The target is a DUF309 domain-containing protein from Megalodesulfovibrio gigas: MLLQAVAAFNARAYWDCHYLLEPLWLADRNPTRDFFKGLIQVAGGLYHVDRNNRAGAVSLLHKGPAYLRPFAPQCQGLDVAACRIQAAAVLEFVQAVPPALPLPALPDTLRPRL

The starting binder is an antibody Fv: VH: EVQLVESGGGLIQPGGSLRLSCVVSGFTLSNYIMSWIRQAPGKGLEWVSVIYILGYTYYADSVKGRFTISRDSSQNTLYLQMNSLRAEDTAVYYCARISSSDSAWGQGTLVTVSS VL: DIQMTQSPSPLSASVGDRVTITCQASQDVDGFLNWYQQKPGKAPKLLIHDTFNLQAGVPSRFSGSGSGTDFTFTISSLQPEDIATYYCQQSFTARATFGGGTKVEIK

The predicted pose of the binder on its target:
């Protein structure tokens, strides 16, 4: 299940990634619950970038990496440190766009990979 | 064209069982999260059940243990098996496809639970 | 499940009034908040998805805003055809719960 969510994320299918992770998040009763929530929020933030939802993108790209922080550098085979850095780079890109302008397409070089 | 058509509603006595069907066309059922939503006469919308792409199922507390959502991908059909029906289950039942940019709903099928 | 609390319910307003409906989620829904319109005897119709995105053909007098747990639906100038019940729905989870509804009437 996690591998399928990672594949969806890397294919830029962030809606699918969100709903593949949701059962893992709902079922986890341990501190690792926040690892899944953080991944959901990073995916949700990227989804909002692609859908021109600036406020949603800024909120989730800020919150998601914060939830992931305790799981750096690596958790469950994923490079959490890299994910946090890449999400931060996307957040900077979004925040550099004047608020009155629509978000441009996210450059391929900024797309996070898990 | 996306279409969802519910059927199988009707009048049933308390304690009875019904199986609702939702036949879909214009998309592959198993590629989407599918849901049942109901609306009692004169009341609001109530989420009932969901089936995830990978087959996980969840239920509202009011129906848990009595209702079962399932799908048959070869028939492009979503089902809701409703057992131990109660008067408060009386409602129009809608099936819905959940997607990122829209929400496709059927027209609903009426279930009436009355003695 | 995420509980959705909607207010006011009901609401009476005059044609031309600005109508505001609020929706509060029991937890952060990350901008995945939809608004539906339902007219008597009809199936619900999606008006706004993901907080503020109008569906095709929806008049510009309808708008949505909010973030976190607090969301607002606005009709800038109420028209007679806007008499309906309006529902918020969170879609942060696929267990997509609804608010209790707001019936909008002309006074």
């Amino acid at each position: 299940m996690l591998l399928q969510a990672v594949a969806a994320f890397n294919a830029r299918a962030y809606w699918d990634c969100h709903y593949l992770l949701e059962p893992l998040w709902l079922a986890d009763r341990n501190p690792t619950r926040d690892f899944f929530k953080g991944l959901i929020q990073v995916a949700g933030g990227l989804y909002h970038v692609d859908r021109n939802n600036r406020a949603g993108a800024v909120s989730l790209l800020h919150k998601g990496p914060a939830y992931l922080r305790p799981f750096a550098p690596q958790c469950q085979g994923l490079d959490v440190a890299a994910c946090r850095i890449q999400a931060a780079a996307v957040l900077e890109f979004v925040q550099a766009v004047p608020p009155a302008l629509p978000l441009p397409a996210l450059p391929d070089t900024l797309r996070p990979r898990l | 064209e996306v279409q969802l058509v519910e059927s199988g509603g009707g009048l049933i006595q308390p304690g009875g069982s019904l199986r609702l069907s939702c036949v879909v066309s214009g998309f592959t059922l198993s590629n989407y999260i599918m849901s049942w939503i109901r609306q009692a006469p004169g009341k609001g919308l109530e989420w009932v059940s969901v089936i995830y792409i990978l087959g996980y199922t969840y239920y509202a507390d009011s129906v848990k243990g009595r209702f079962t959502i399932s799908r048959d991908s070869s028939q492009n059909t979503l089902y809701l098996q409703m057992n131990s029906l109660r008067a408060e289950d009386t409602a129009v039942y809608y099936c819905a496809r959940i997607s990122s940019s829209d929400s496709a709903w059927g027209q609903g099928t009426l279930v009436t639970v009355s003695s | 499940d995420i509980q959705m609390t909607q207010s006011p319910s009901p609401l009476s307003a005059s044609v031309g009034d600005r109508v505001t409906i609020t929706c509060q989620a029991s937890q952060d829904v990350d901008g995945f908040l939809n608004w539906y319109q339902q007219k008597p005897g009809k199936a619900p119709k999606l008006l706004i998805h993901d907080t503020f995105n109008l569906q095709a053909g929806v008049p510009s007098r309808f708008s949505g805003s909010g973030s976190g747990t607090d969301f607002t639906f606005t009709i800038s100038s109420l028209q007679p055809e806007d008499i309906a019940t309006y529902y918020c729905q969170q879609s942060f989870t696929a267990r997509a719960t609804f608010g209790g509804g707001t019936k909008v009437e002309i006074k």

The site is mostly helical. It includes aromatic residues (Trp15, Tyr19, Trp25, Tyr47), acidic ones (Asp16, Glu22) and basic ones (Lys37, Arg51, Lys63), along with a loop bearing Asn52 and Asn53. Binder residues are prefixed H: (heavy chain) or L: (light chain) and numbered sequentially along each chain; target residues have no prefix. All structures and binding effects here are computed, not measured. Each mutant is compared with the parent sequence, the best design up to that point.

Is binding predicted to get better or worse with L:Gln27 to Tyr?

Result: Worse, most likely. This CDR-L1 glutamine has no steady contact with the target, yet the tyrosine mutant cannot be placed with confidence. The contacts do not explain why.

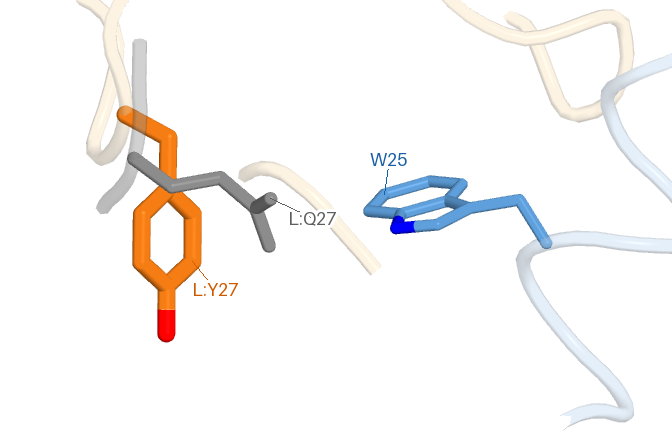
L:Gln27 to Tyr is shown with target Trp25, with the old side chain in gray, the new one in orange and the target in blue. These views use one predicted model apiece and draw its polar contacts as dashes; the discussion ignores those that don't recur across predictions.

Do L:Thr93 to Asn and L:Ala94 to Lys together undermine what the parent sequence does well?

Result: Yes, they are predicted to undermine it. In CDR-L3, L:Thr93 rests against Glu22, while L:Ala94 touches Tyr19 and makes a backbone hydrogen bond to Glu22. The mutant has no reliable modelled placement. A long lysine may crowd the alanine's spot, but either substitution could be responsible.

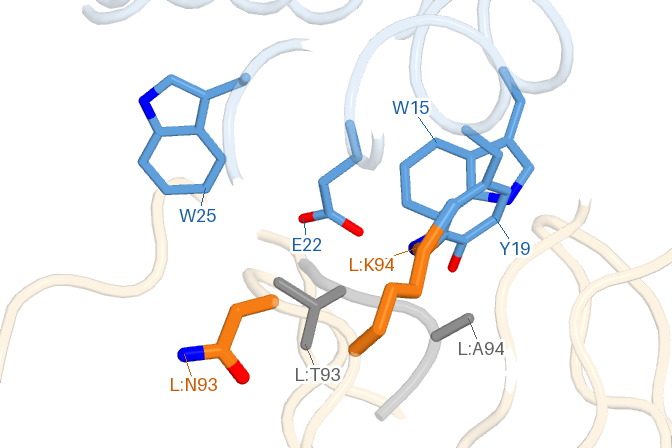
L:Thr93 to Asn and L:Ala94 to Lys are shown with target Trp15, Tyr19, Glu22 and Trp25.

True or false: L:Asp28 to Asn would boost affinity for the target.

Result: False; predicted affinity goes down. The CDR-L1 aspartate forms a salt bridge with Lys63, and without it the binding arrangement becomes uncertain. Asparagine is similar in size but neutral, which suggests that the charge matters.

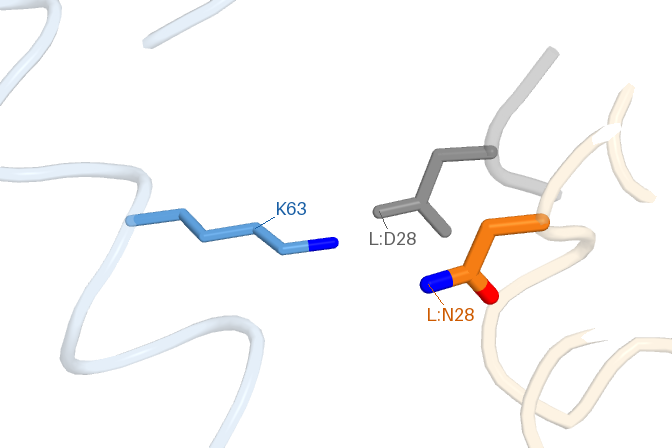
L:Asp28 to Asn is shown with target Lys63.

Does modelled binding get better or worse with L:Phe32 to Gly?

Result: Worse, most likely. This CDR-L1 ring nestles among Trp15, His18, Tyr47 and His48. The glycine mutant yields no dependable complex, probably because removing the side chain leaves a hollow in that aromatic cluster.

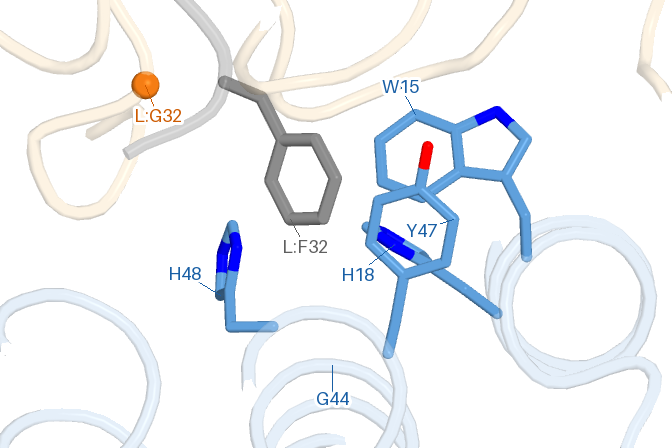
L:Phe32 to Gly is shown with target Trp15, His18, Tyr47 and His48.

Do L:Asp30 to Glu and L:Thr93 to Leu undermine the parent sequence's hold on the target?

Result: No, they are predicted to build on it, and both are carried forward. In CDR-L1, glutamate keeps the aspartate's backbone hydrogen bond to His48 and its contact with Leu60. One carbon longer, it also reaches Lys37 for a salt bridge and Gln41 for a hydrogen bond. L:Leu93 lies against Glu22, as the threonine did. The new polar bonds are a plausible source of the gain, though neither substitution is tested alone.

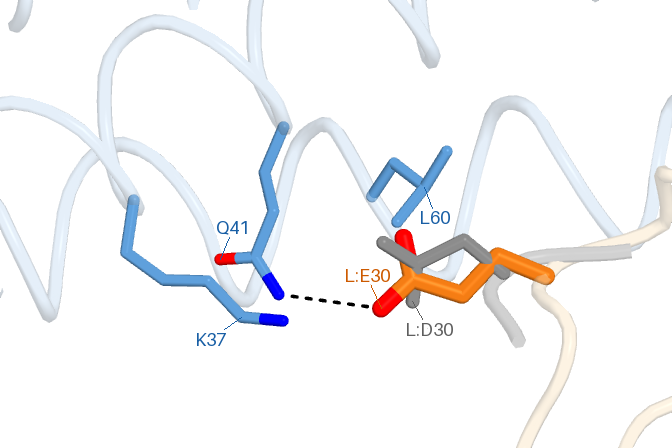
L:Asp30 to Glu is shown with target Lys37, Gln41 and Leu60.

True or false: H:Tyr52 to Asp would raise affinity.

Result: False; predicted affinity falls sharply. The CDR-H2 tyrosine lies across Glu22 and Pro23 and hydrogen-bonds to Glu22. With aspartate, no convincing complex emerges. Losing the ring and putting a negative charge beside Glu22 probably both hurt.

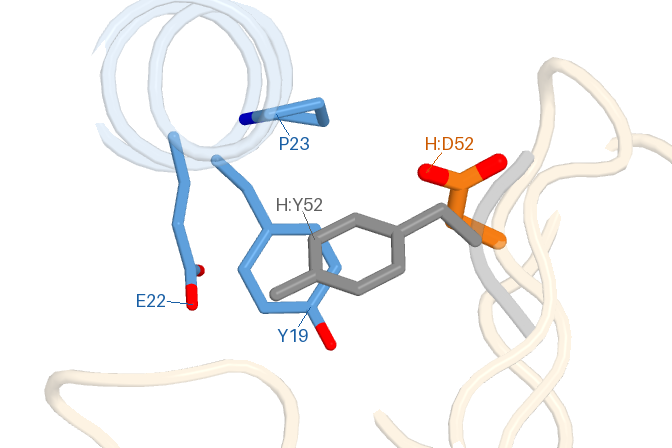
H:Tyr52 to Asp is shown with target Tyr19, Glu22 and Pro23.

Which way is binding expected to move with L:Phe52 to Asn?

Result: Much better, most likely, and this mutant becomes the parent sequence. The CDR-L2 phenylalanine simply leans on Asn53. Asparagine keeps that contact and adds a hydrogen bond to the backbone of target Asn52, while H:Ser100 gains a backbone hydrogen bond to Arg51. A small amide seems to suit this polar loop better than a hydrophobic ring.

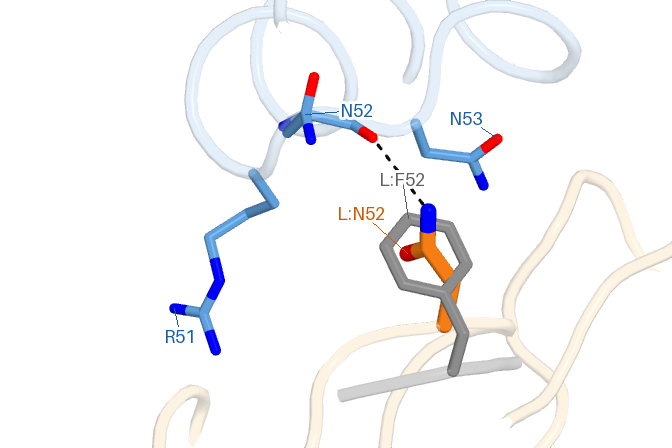
L:Phe52 to Asn is shown with target Arg51, Asn52 and Asn53.

Does H:Ile53 to Lys undermine what the parent sequence already achieves?

Result: No, it improves predicted binding and is kept. The CDR-H2 isoleucine has no lasting contact with the target, whereas lysine forms a salt bridge with Asp16. Its length and positive charge appear to put an idle position to work.

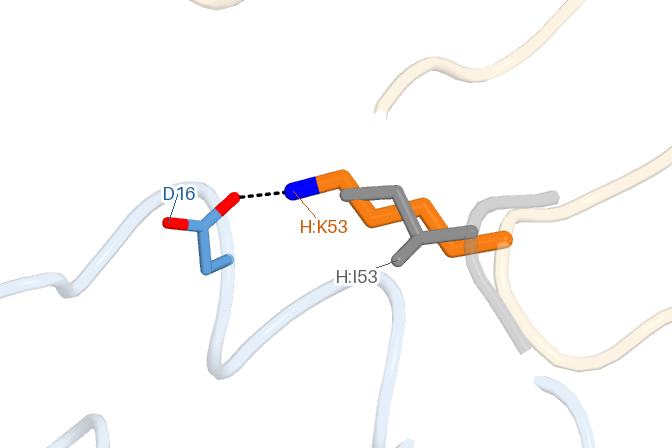
H:Ile53 to Lys is shown with target Asp16.

True or false: H:Ile98 to Phe would strengthen binding.

Result: False; predicted affinity stays about level, so isoleucine remains. The CDR-H3 isoleucine touches Trp15, and phenylalanine reaches both Trp15 and Tyr19. However, H:Ile33 loses contact with Trp15 and H:Tyr52 with Tyr19, so the larger ring may only be taking over its neighbours' work.

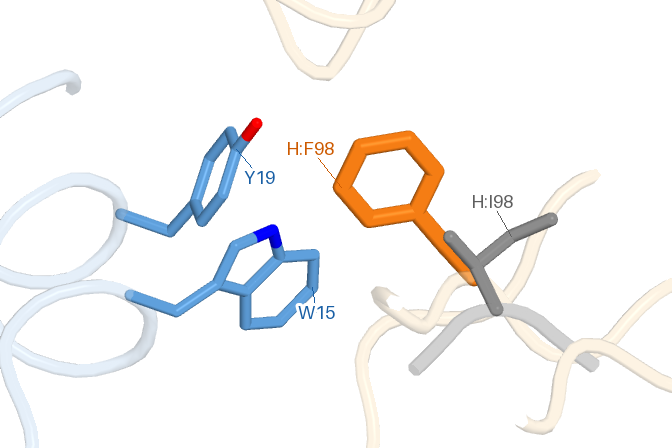
H:Ile98 to Phe is shown with target Trp15 and Tyr19.

Is binding predicted to get better or worse with H:Leu54 to Glu plus H:Ile98 to Tyr?

Result: Worse, most likely. In CDR-H2, glutamate keeps the leucine's contact with Leu20 and adds Met1, but this sets a charge against nonpolar side chains. H:Tyr98 only grazes Trp15 and Tyr19, where isoleucine sat firmly on Trp15. Either change could outweigh the backbone hydrogen bond that L:Asp50 gains to Asn53.

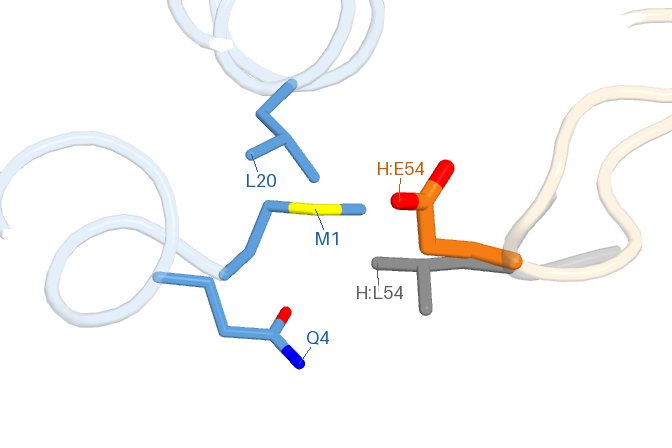
H:Leu54 to Glu is shown with target Met1, Gln4 and Leu20.

Do H:Ser100 to Leu and L:His49 to Ile undermine the parent sequence?

Result: Yes, according to the prediction. The CDR-H3 serine touches Trp15 and makes a backbone hydrogen bond to Tyr47; leucine touches both but lacks the bond. The framework histidine brushes Trp15, Tyr47 and Arg51, and isoleucine brushes only Arg51. Elsewhere, L:Asn52 loses its hydrogen bond, H:Tyr52 slips off Tyr19 and L:Phe32 off His18. The pair seems to unsettle the wider interface, and the blame cannot be divided.

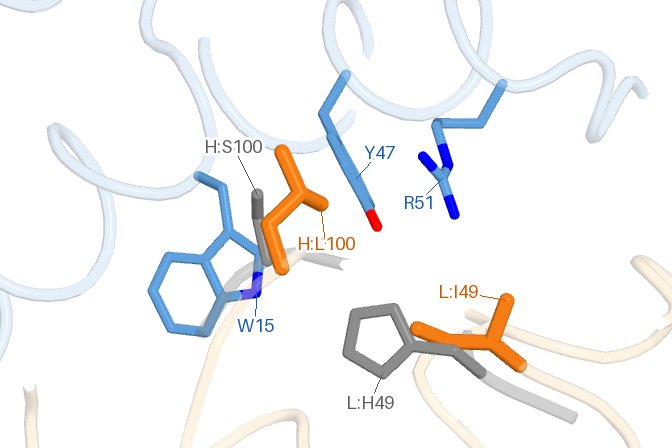
H:Ser100 to Leu and L:His49 to Ile are shown with target Trp15, Tyr47 and Arg51.

True or false: H:Tyr52 to Trp would boost affinity.

Result: False; computed affinity goes down. Tryptophan covers Tyr19, Glu22 and Pro23 as tyrosine does, but loses the hydrogen bond to Glu22. H:Tyr58 also leaves Leu26 and L:Leu93 leaves Trp25, although H:Ser100 gains contact with Tyr47. Taken with the aspartate mutant, this suggests that the position needs both tyrosine's ring and its hydroxyl.

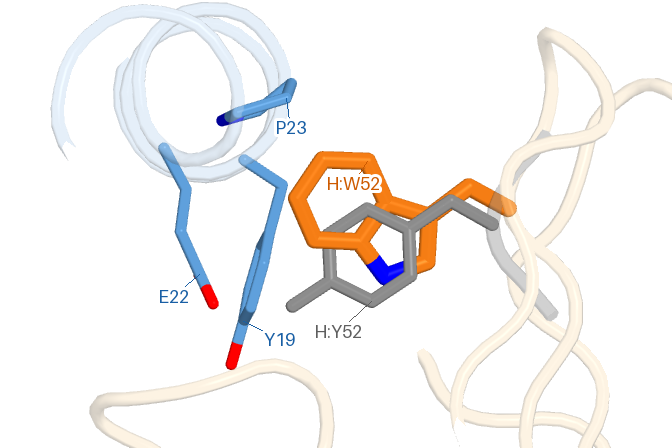
H:Tyr52 to Trp is shown with target Tyr19, Glu22 and Pro23.

Does modelled binding get better or worse with H:Ser100 to Gly plus L:Glu30 to Leu?

Result: Worse, most likely. Glycine has only faint contact with Trp15 and loses the serine's backbone bond to Tyr47. L:Leu30 still meets His48 and Leu60 but cannot make the glutamate's bonds to Lys37 and Gln41, and L:Leu93 comes away from Trp25. Both positions give up polar bonds, so both may contribute.

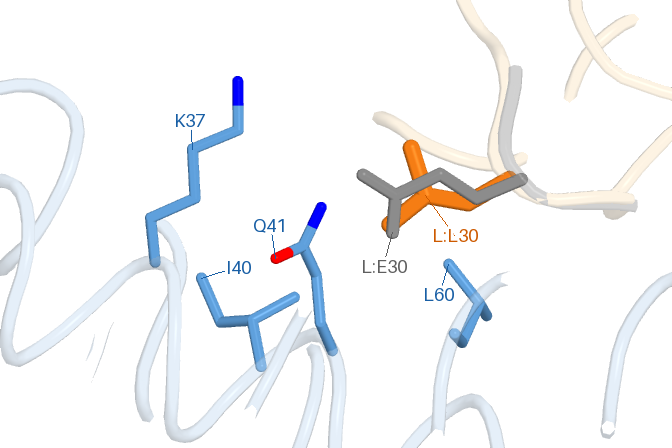
L:Glu30 to Leu is shown with target Lys37, Gln41 and Leu60.

Does H:Ser101 to Trp undermine the parent sequence's grip?

Result: No, it is predicted to keep pace, and the parent sequence stands. The CDR-H3 serine hardly reaches Arg51, while tryptophan settles against it. Aromatic rings often pair well with arginine, but here the extra contact brings no clear benefit.

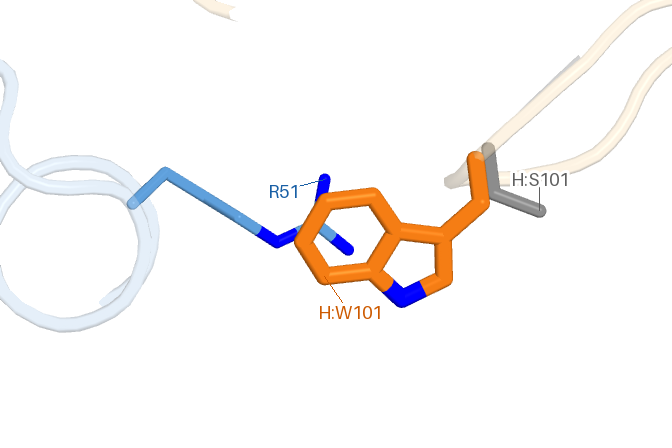
H:Ser101 to Trp is shown with target Arg51.

True or false: L:Asn52 to Phe would increase affinity.

Result: False; predicted affinity drops. Restoring the original ring trades the hydrogen bond to the backbone of target Asn52 for simple contact with Asn53. L:Asp50 gains a salt bridge with Arg51, but L:Phe32 loses His18. The reversal supports the idea that this loop favors a hydrogen-bonding partner.

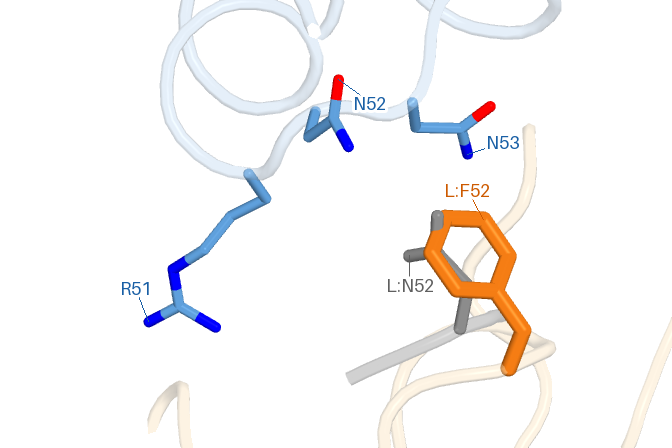
L:Asn52 to Phe is shown with target Arg51, Asn52 and Asn53.

Which way is binding expected to move with L:Asp28 to Trp plus L:Thr51 to Asn?

Result: Worse, most likely. Tryptophan lies against Lys63 but cannot replace the aspartate's salt bridge. L:Glu30 pairs with Lys63 instead, giving up Lys37 and Gln41. In CDR-L2, the threonine's hydrogen bond to Asn53 fades to a glancing contact. The substitutions cannot be separated, but the result fits the earlier sign that L:28 needs a negative charge.

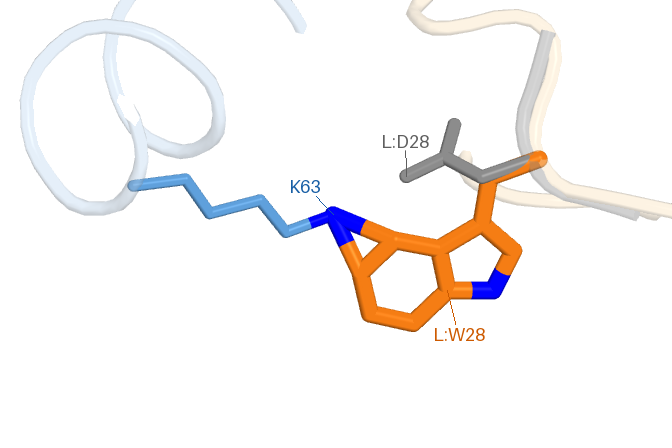
L:Asp28 to Trp is shown with target Lys63.

The best design overall carries L:Asp30 to Glu, L:Thr93 to Leu, L:Phe52 to Asn and H:Ile53 to Lys. It is predicted to bind far better than the starting antibody, with a confidently modelled interface.

Its sequence is: VH: EVQLVESGGGLIQPGGSLRLSCVVSGFTLSNYIMSWIRQAPGKGLEWVSVIYKLGYTYYADSVKGRFTISRDSSQNTLYLQMNSLRAEDTAVYYCARISSSDSAWGQGTLVTVSS VL: DIQMTQSPSPLSASVGDRVTITCQASQDVEGFLNWYQQKPGKAPKLLIHDTNNLQAGVPSRFSGSGSGTDFTFTISSLQPEDIATYYCQQSFLARATFGGGTKVEIK

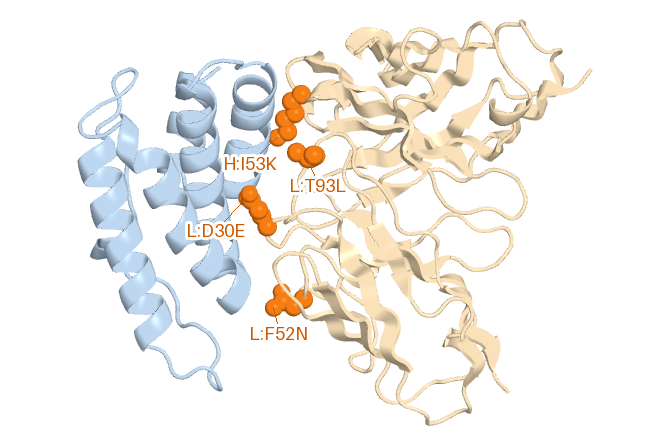
The whole final complex is shown with the target in pale blue, the binder in pale orange and the substituted side chains as orange spheres.

What does this target want from a binder?

The predictions favor aromatic anchors supported by well-matched polar partners. The anchors are L:Phe32, against His18 and Tyr47, and H:Tyr52, which covers Tyr19 and Pro23 and hydrogen-bonds to Glu22. Around them, the models prefer an acid at L:28 for Lys63, the longer glutamate at L:30 for Lys37 and Gln41, and lysine at H:53 for Asp16. The target's Asn52 and Asn53 loop suits small hydrogen-bonding side chains, with asparagine at L:52 the best supported and threonine at L:51 beside it. Serine at H:100, alanine at L:94 and leucine at H:54 also look worth keeping, though they are changed only in pairs.

The predictions argue against stripping away either anchor, neutralizing the CDR-L1 acids, placing an acid at H:52 or facing the polar loop with a hydrophobic ring. Bulk alone earns nothing in these mutants: larger aromatics at H:52, H:98 and H:101 leave predicted binding level or worse.